# Nanobody replacements against a halobacterial output domain-containing protein from Natrinema

Target sequence: MTDFQNHDVDGADGGTPFVTERKSSETTVQAILRGITTVTGVDETELDPLYDAVAVEALTALVEHGDRPIRVTFGYEGHTVVVDGDGSIRIVDDPPRNPPAGSD

Starting nanobody, numbered sequentially rather than by an antibody scheme: EVQLVESGGGVVQPGGSLRLSCVASRIPVRYEPMAWYRQTPGNQRDWLATISKNDKTNYADSVKGRFTVSRDNAKNTVYLQMNSLRPEDTALYYCRDQRKVYWGQGTLVTVSS

Predicted structure:
């Protein structure tokens, strides 16, 4: 069931994630959206709203609090987004899947 | 079920050209932002080009001016025209539905003398 060799060869879980940092001029939301547009090429206006993927106010409060190591992980736009309290953002491809609703 | 099938990969000399095709089944590419990615071993899949449902295109800097993404809605197919190929373009190339997160199986492109 877990097959690290196939994942490493196919790249998603074993590959280098896209890594960026929140800029001092950005909110956490802006930094996430910039990262996603960079890795997908989809204009921000064509992305699903981030608030559909994560409770944005809660995310912001947790990672911008600054006291302790906090890491929040959520799915968005076919990627796994990892946001650390130090402003680091990592974006990793999700594994491929077939959707259940495609059987007709 | 939904399938994306890439083809057109092969071996080509530096400076050469290839056209990749991605034929979709059970998902009309007309309504989807569709993209091309590539991957070398041990690395994440890198985004290359996206074509929106309105035919607006966006490209990664590494391929801008050399690669062109296009779509033929009647054939339910997305293309990647690759020109001026370089050894660093050697990779497994995938197409992807950006909204519904379907991936193809990949087609290998090797650029070597």
């Amino acid at each position: 069931m877990t097959d690290f060799q196939n994942h490493d060869v196919d790249g998603a879980d074993g590959g280098t994630p896209f890594v960026t940092e929140r800029k001092s001029s950005e909110t956490t939301v802006q930094a996430i959206l910039r990262g996603i547009t960079t890795v997908t090429g989809v204009d921000e206006t064509e992305l699903d709203p981030l608030y559909d993927a994560v409770a944005v106010e809660a995310l912001t409060a947790l990672v911008e609090h600054g006291d302790r190591p906090i890491r929040v992980t959520f799915g968005y736009e076919g990627h796994t987004v990892v946001v650390d309290g130090d402003g680091s953002i990592r974006i990793v491809d999700d594994p491929p899947r077939n959707p259940p609703a495609g059987s007709d | 079920e939904v399938q994306l099938v890439e083809s057109g990969g092969g071996v080509v000399q530096p400076g050469g050209s290839l056209r990749l095709s991605c034929v979709a089944s059970r998902i009309p590419v007309r309504y989807e932002p569709m993209a091309w990615y590539r991957q070398t071993p041990g690395n994440q899949r890198d985004w290359l080009a996206t074509i929106s449902k309105n035919d607006k295109t966006n490209y990664a800097d590494s391929v801008k001016g050399r690669f062109t993404v296009s779509r033929d809605n009647a054939k339910n197919t997305v293309y990647l025209q690759m020109n001026s190929l370089r050894p660093e373009d050697t990779a497994l190339y995938y197409c992807r539905d950006q909204r519904k997160v379907y991936w193809g199986q990949g087609t290998l492109v090797t650029v070597s003398s």

All structures and binding effects described here were computed, not measured.

## Step 1: R26F

The CDR1 replacement R26F was predicted to be neutral and was not kept. The nanobody could not be placed reliably on the target with either arginine or phenylalanine, so no contacts could be compared.

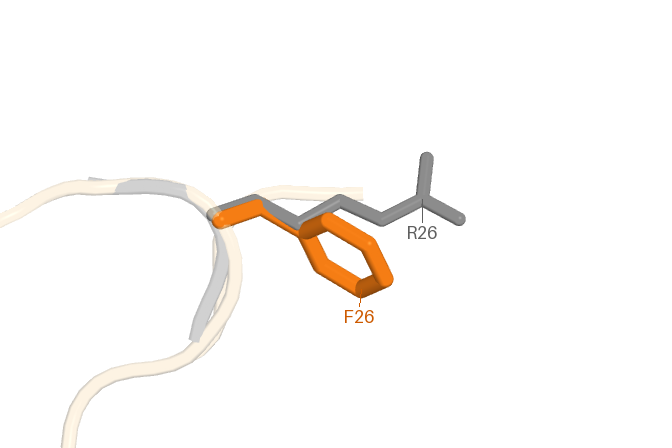
R26F, with the old side chain (gray) overlaid on the new pose (orange) and no target residue (blue in later close-ups) near enough to draw. Here and below, any dashes link polar atoms that lie close in one sampled model; the text counts only contacts that most of the models share.

## Step 2: S52F, R96L and Y102F

Together, S52F in CDR2 and R96L and Y102F in CDR3 were disfavored by the calculation. All three removed polar groups, but the binding mode remained uncertain and offered no explanation. The starting design stayed the incumbent.

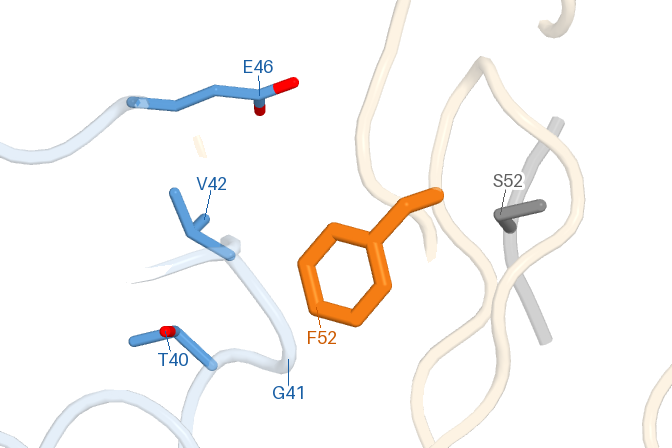
S52F with target Thr40, Gly41, Val42 and Glu46.

## Step 3: S52Q and K53R

The CDR2 pair S52Q and K53R was predicted to boost binding and became the incumbent. A credible pose emerged, in which binder Gln52 lay against Asp43 in a target loop, hydrogen-bonding to its backbone and side chain. Binder Arg53 only grazed target Glu46. A longer hydrogen-bond donor and a cation both suit this acidic surface, although their contributions were not separated.

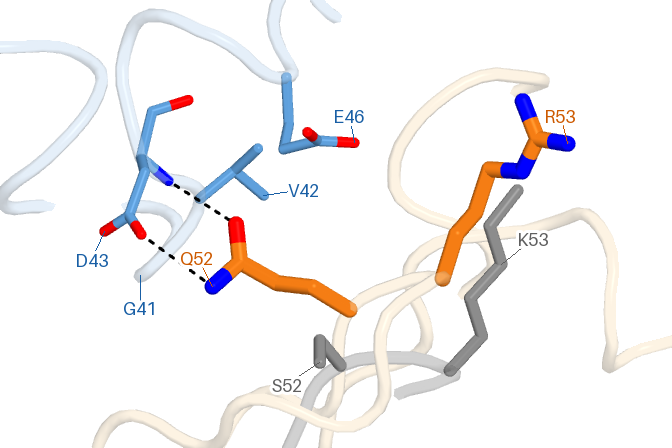
S52Q and K53R with target Gly41, Val42, Asp43 and Glu46.

## Step 4: T50N

T50N in CDR2 was strongly disfavored by the calculation. Binder Thr50 had hydrogen-bonded to the backbone of target Thr40 and rested against Gly41. Asparagine is also polar, yet the pose became unreliable, suggesting that threonine's compact shape and hydroxyl placement mattered.

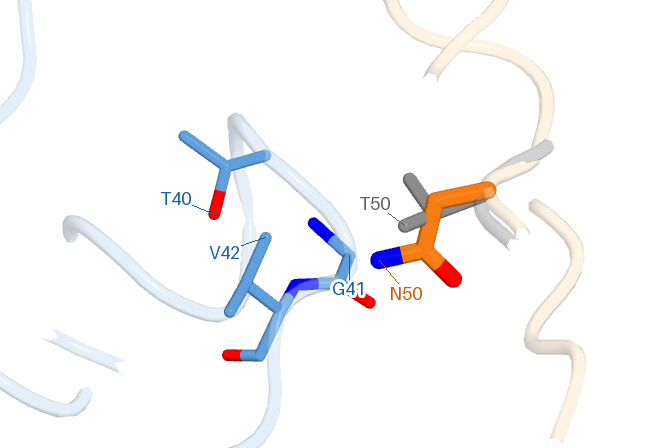
T50N, superimposed on the earlier pose, with target Thr40, Gly41 and Val42.

## Step 5: T50Y and Q52D

Combining T50Y with Q52D was predicted to diminish binding sharply. No dependable pose remained to preserve the bonds from binder Thr50 and Gln52 to target Thr40 and Asp43. Tyrosine may have crowded the target backbone, and aspartate may have repelled Asp43.

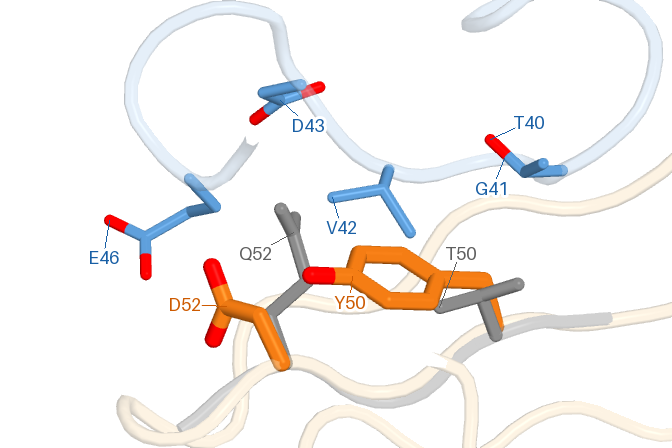
T50Y and Q52D, overlaid on the earlier pose, with target Thr40, Gly41, Asp43 and Glu46.

## Step 6: T50D

T50D alone was predicted to be highly deleterious, and the nanobody's placement became uncertain. A carboxylate cannot donate a hydrogen bond, so it probably could not substitute for the threonine hydroxyl at the backbone of target Thr40.

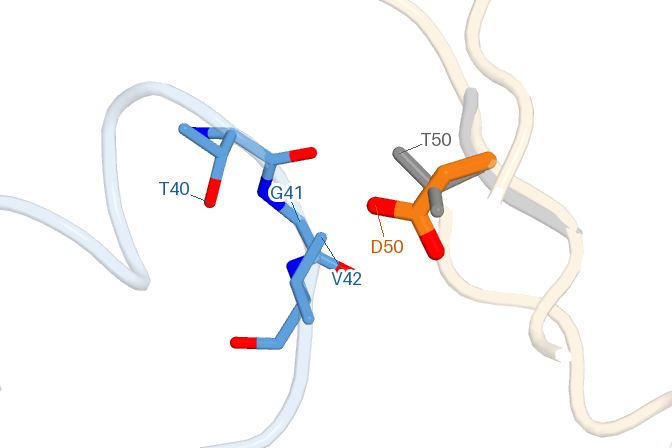
T50D, superimposed on the earlier pose, with target Thr40, Gly41 and Val42.

## Step 7: Q52Y

The calculation strongly disfavored Q52Y. The glutamine's hydrogen bonds to target Asp43 gave way to an unresolved binding mode. A rigid aromatic ring may have fitted poorly where a flexible amide had lain.

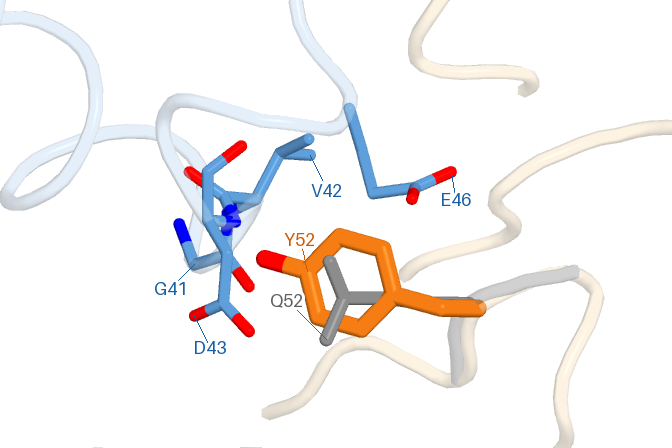
Q52Y, overlaid on the earlier pose, with target Val42, Asp43 and Glu46.

## Step 8: T50I, Q52Y and R99S

T50I and Q52Y, joined by R99S in CDR3, were predicted to diminish binding greatly, leaving no trustworthy pose. Isoleucine retained threonine's branching but lacked its hydroxyl, and binder Arg99 had only brushed target Asp48 and Glu77. Since Q52Y alone had a similar effect, the other replacements could not be judged.

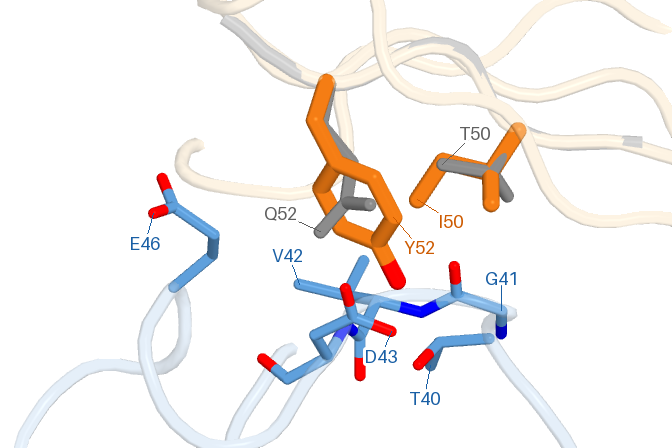
Q52Y and T50I, superimposed on the earlier pose, with target Thr40, Gly41 and Asp43.

## Step 9: R96S, Q98Y and R99Y

The CDR3 set R96S, Q98Y and R99Y was predicted to be severely deleterious. Binder Arg96 had hydrogen-bonded to the backbone of target Glu77, while binder Gln98 had bonded to that of target Thr40 and leaned on Val42. The variant could not be positioned with confidence, perhaps because it shed positive charge and added bulk.

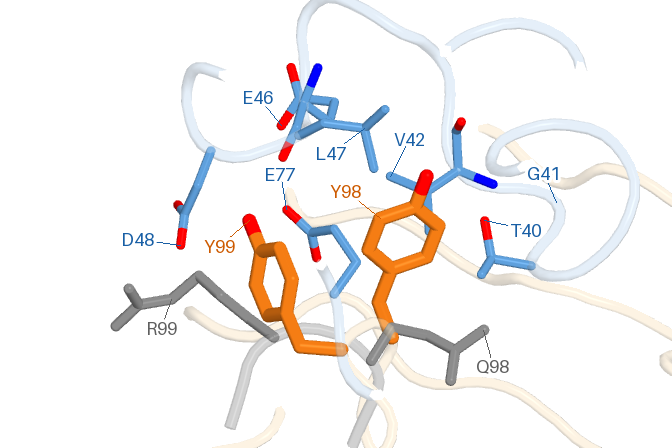
R99Y and Q98Y, overlaid on the earlier pose, with target Thr40, Val42, Asp48 and Glu77.

## Step 10: T50I, K56R and R96S

T50I, K56R in CDR2 and R96S were together heavily disfavored by the calculation, and the pose became doubtful. Binder Lys56 had formed a salt bridge with target Asp43. Arginine conserved that charge, so the removal of the groups bonding to the backbones of target Thr40 and Glu77 seemed the likelier cause.

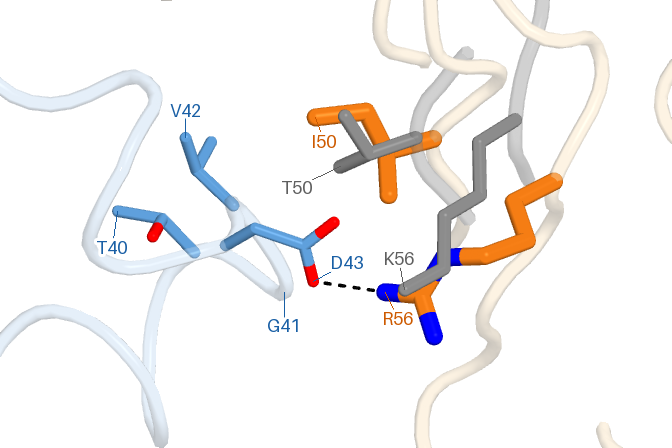
T50I and K56R with target Thr40, Gly41, Val42 and Asp43.

## Step 11: T50H and Q52H

The pair T50H and Q52H was predicted to diminish binding markedly. Histidine can form hydrogen bonds, but no convincing pose recovered those to target Thr40 and Asp43. The rings may have presented their donors at unsuitable angles.

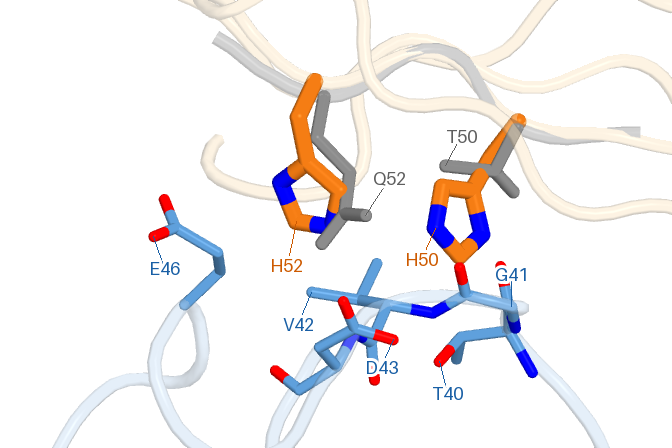
Q52H and T50H, superimposed on the earlier pose, with target Thr40, Gly41 and Asp43.

## Step 12: Q52S and K56D

Q52S with K56D was predicted to be deleterious. The pose shifted, and binder Ser52 lay against target Gly41 instead of bonding to Asp43. Binder Asp56 found no stable partner, and binder Gln98 left target Val42. Reversing the lysine's charge plausibly turned attraction to Asp43 into repulsion. The step 3 design remained the incumbent.

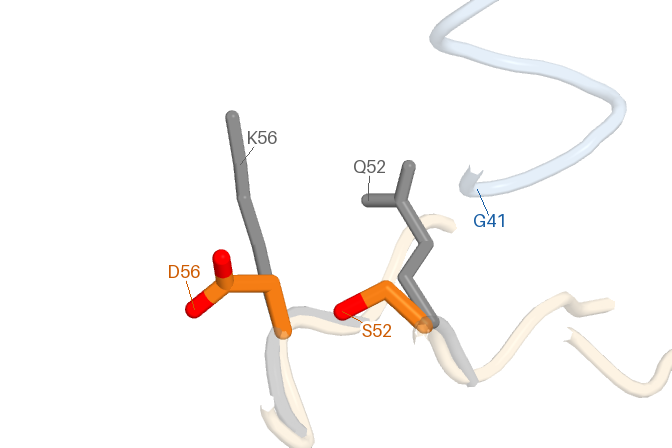
Q52S and K56D with target Gly41, the old binder overlaid on the new pose.

## Step 13: P33N

The CDR1 replacement P33N was favored by the calculation and was carried forward. Proline had made only glancing contact with target Val42, whereas asparagine settled against it. That closer fit may have outweighed the loss of packing between binder Asn58 and target Gly41.

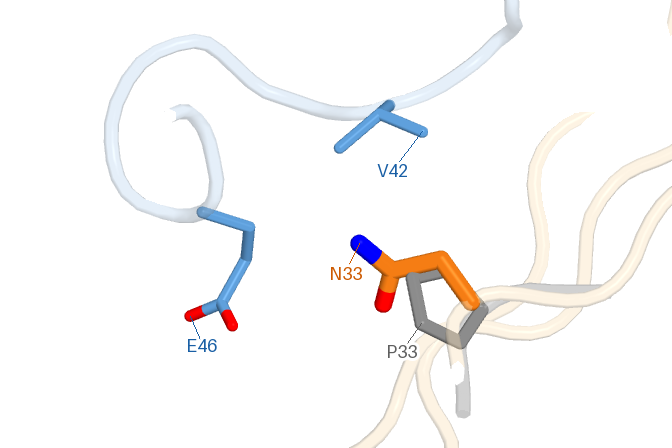
P33N with target Val42 and Glu46.

## Step 14: N33Y

N33Y was predicted to diminish binding relative to the new incumbent. Tyrosine kept the contact with target Val42 and added packing and a hydrogen bond with Glu46. These contacts did not account for the decline, and Asn33 was retained.

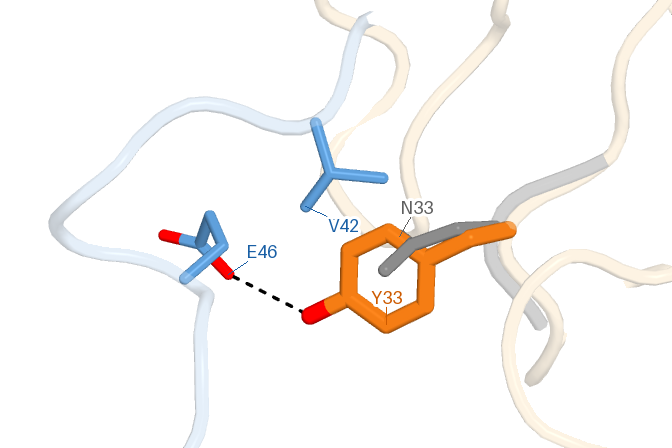
N33Y with target Val42 and Glu46.

## Step 15: N33S, Q52A and R96I

The calculation strongly disfavored N33S, Q52A and R96I in combination, and the pose was no longer reliable. In the incumbent, binder Asn33 touched target Val42, while binder Gln52 bonded to the Asp43 backbone and lay against Asp43 and Glu46. Binder Arg96 bonded to the target's Gly78 backbone and formed a salt bridge with Asp93. Alanine and isoleucine side chains could supply none of these polar interactions, which may explain the result.

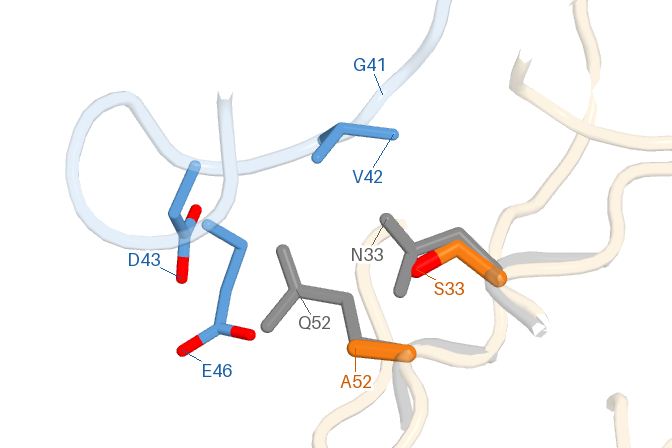
Q52A and N33S, overlaid on the earlier pose, with target Val42, Asp43 and Glu46.

## Step 16: Q52S, K56N and Q98V

Q52S, K56N and Q98V were jointly predicted to be beneficial and were adopted. Binder Ser52 and Asn56 both hydrogen-bonded to target Glu46, giving up the earlier backbone bond and salt bridge at Asp43. Binder Val98 stayed against target Thr40 but lacked glutamine's backbone bond and Val42 contact. Elsewhere, binder Glu1, Arg99 and Val101 gained packing on target Pro99, Glu77 and Pro96, respectively.

No single replacement could be credited. Q52S had also appeared in step 12, which suggested that its effect depended on its neighbors, perhaps on having a neutral donor rather than an acid at position 56.

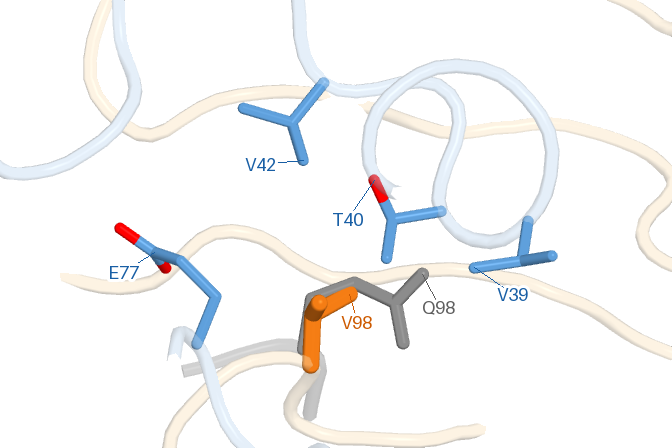
Q98V with target Val39, Thr40, Val42 and Glu77.

## The resulting design

The step 16 design was the best overall, with predicted binding far better than at the start and an interface modelled with moderate confidence. It carried P33N, K53R, K56N and Q98V, while position 52 had returned to serine.

Final sequence: EVQLVESGGGVVQPGGSLRLSCVASRIPVRYENMAWYRQTPGNQRDWLATISRNDNTNYADSVKGRFTVSRDNAKNTVYLQMNSLRPEDTALYYCRDVRKVYWGQGTLVTVSS

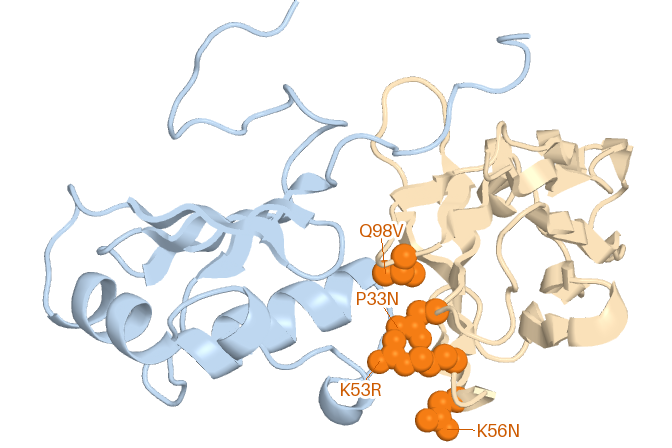
The final complex, with the target pale blue, the binder pale orange and side chains differing from the start as orange spheres.

## What the predictions favored

The modelled interface centered on target Val39 to Glu46. Binder Tyr37, Trp47, Thr50 and Asn58 hydrogen-bonded to the target backbone from Val39 to Gly41, and every variant replacing Thr50 was strongly disfavored. Beside them, modestly sized side chains suited the surface, with binder Asn33 on target Val42 and binder Val98 on target Thr40.

The target's acidic residues were met by donors and cations. Binder Ser52, Asn54 and Asn56 bonded to Glu46, binder Arg53 and Arg99 paired with Asp48, and binder Arg96 paired with Asp93. Binder residues 100 to 103 lay along target Pro96 to Asn98, combining backbone hydrogen bonds with aliphatic and aromatic packing, although this region was hardly varied.

The predictions thus favored keeping Thr50, small polar donors at 52 and 56, and arginines facing the acids. They disfavored tyrosine at 33 or 52 and, with less certainty because other replacements accompanied them, acids at 52 or 56 and the loss of Arg96.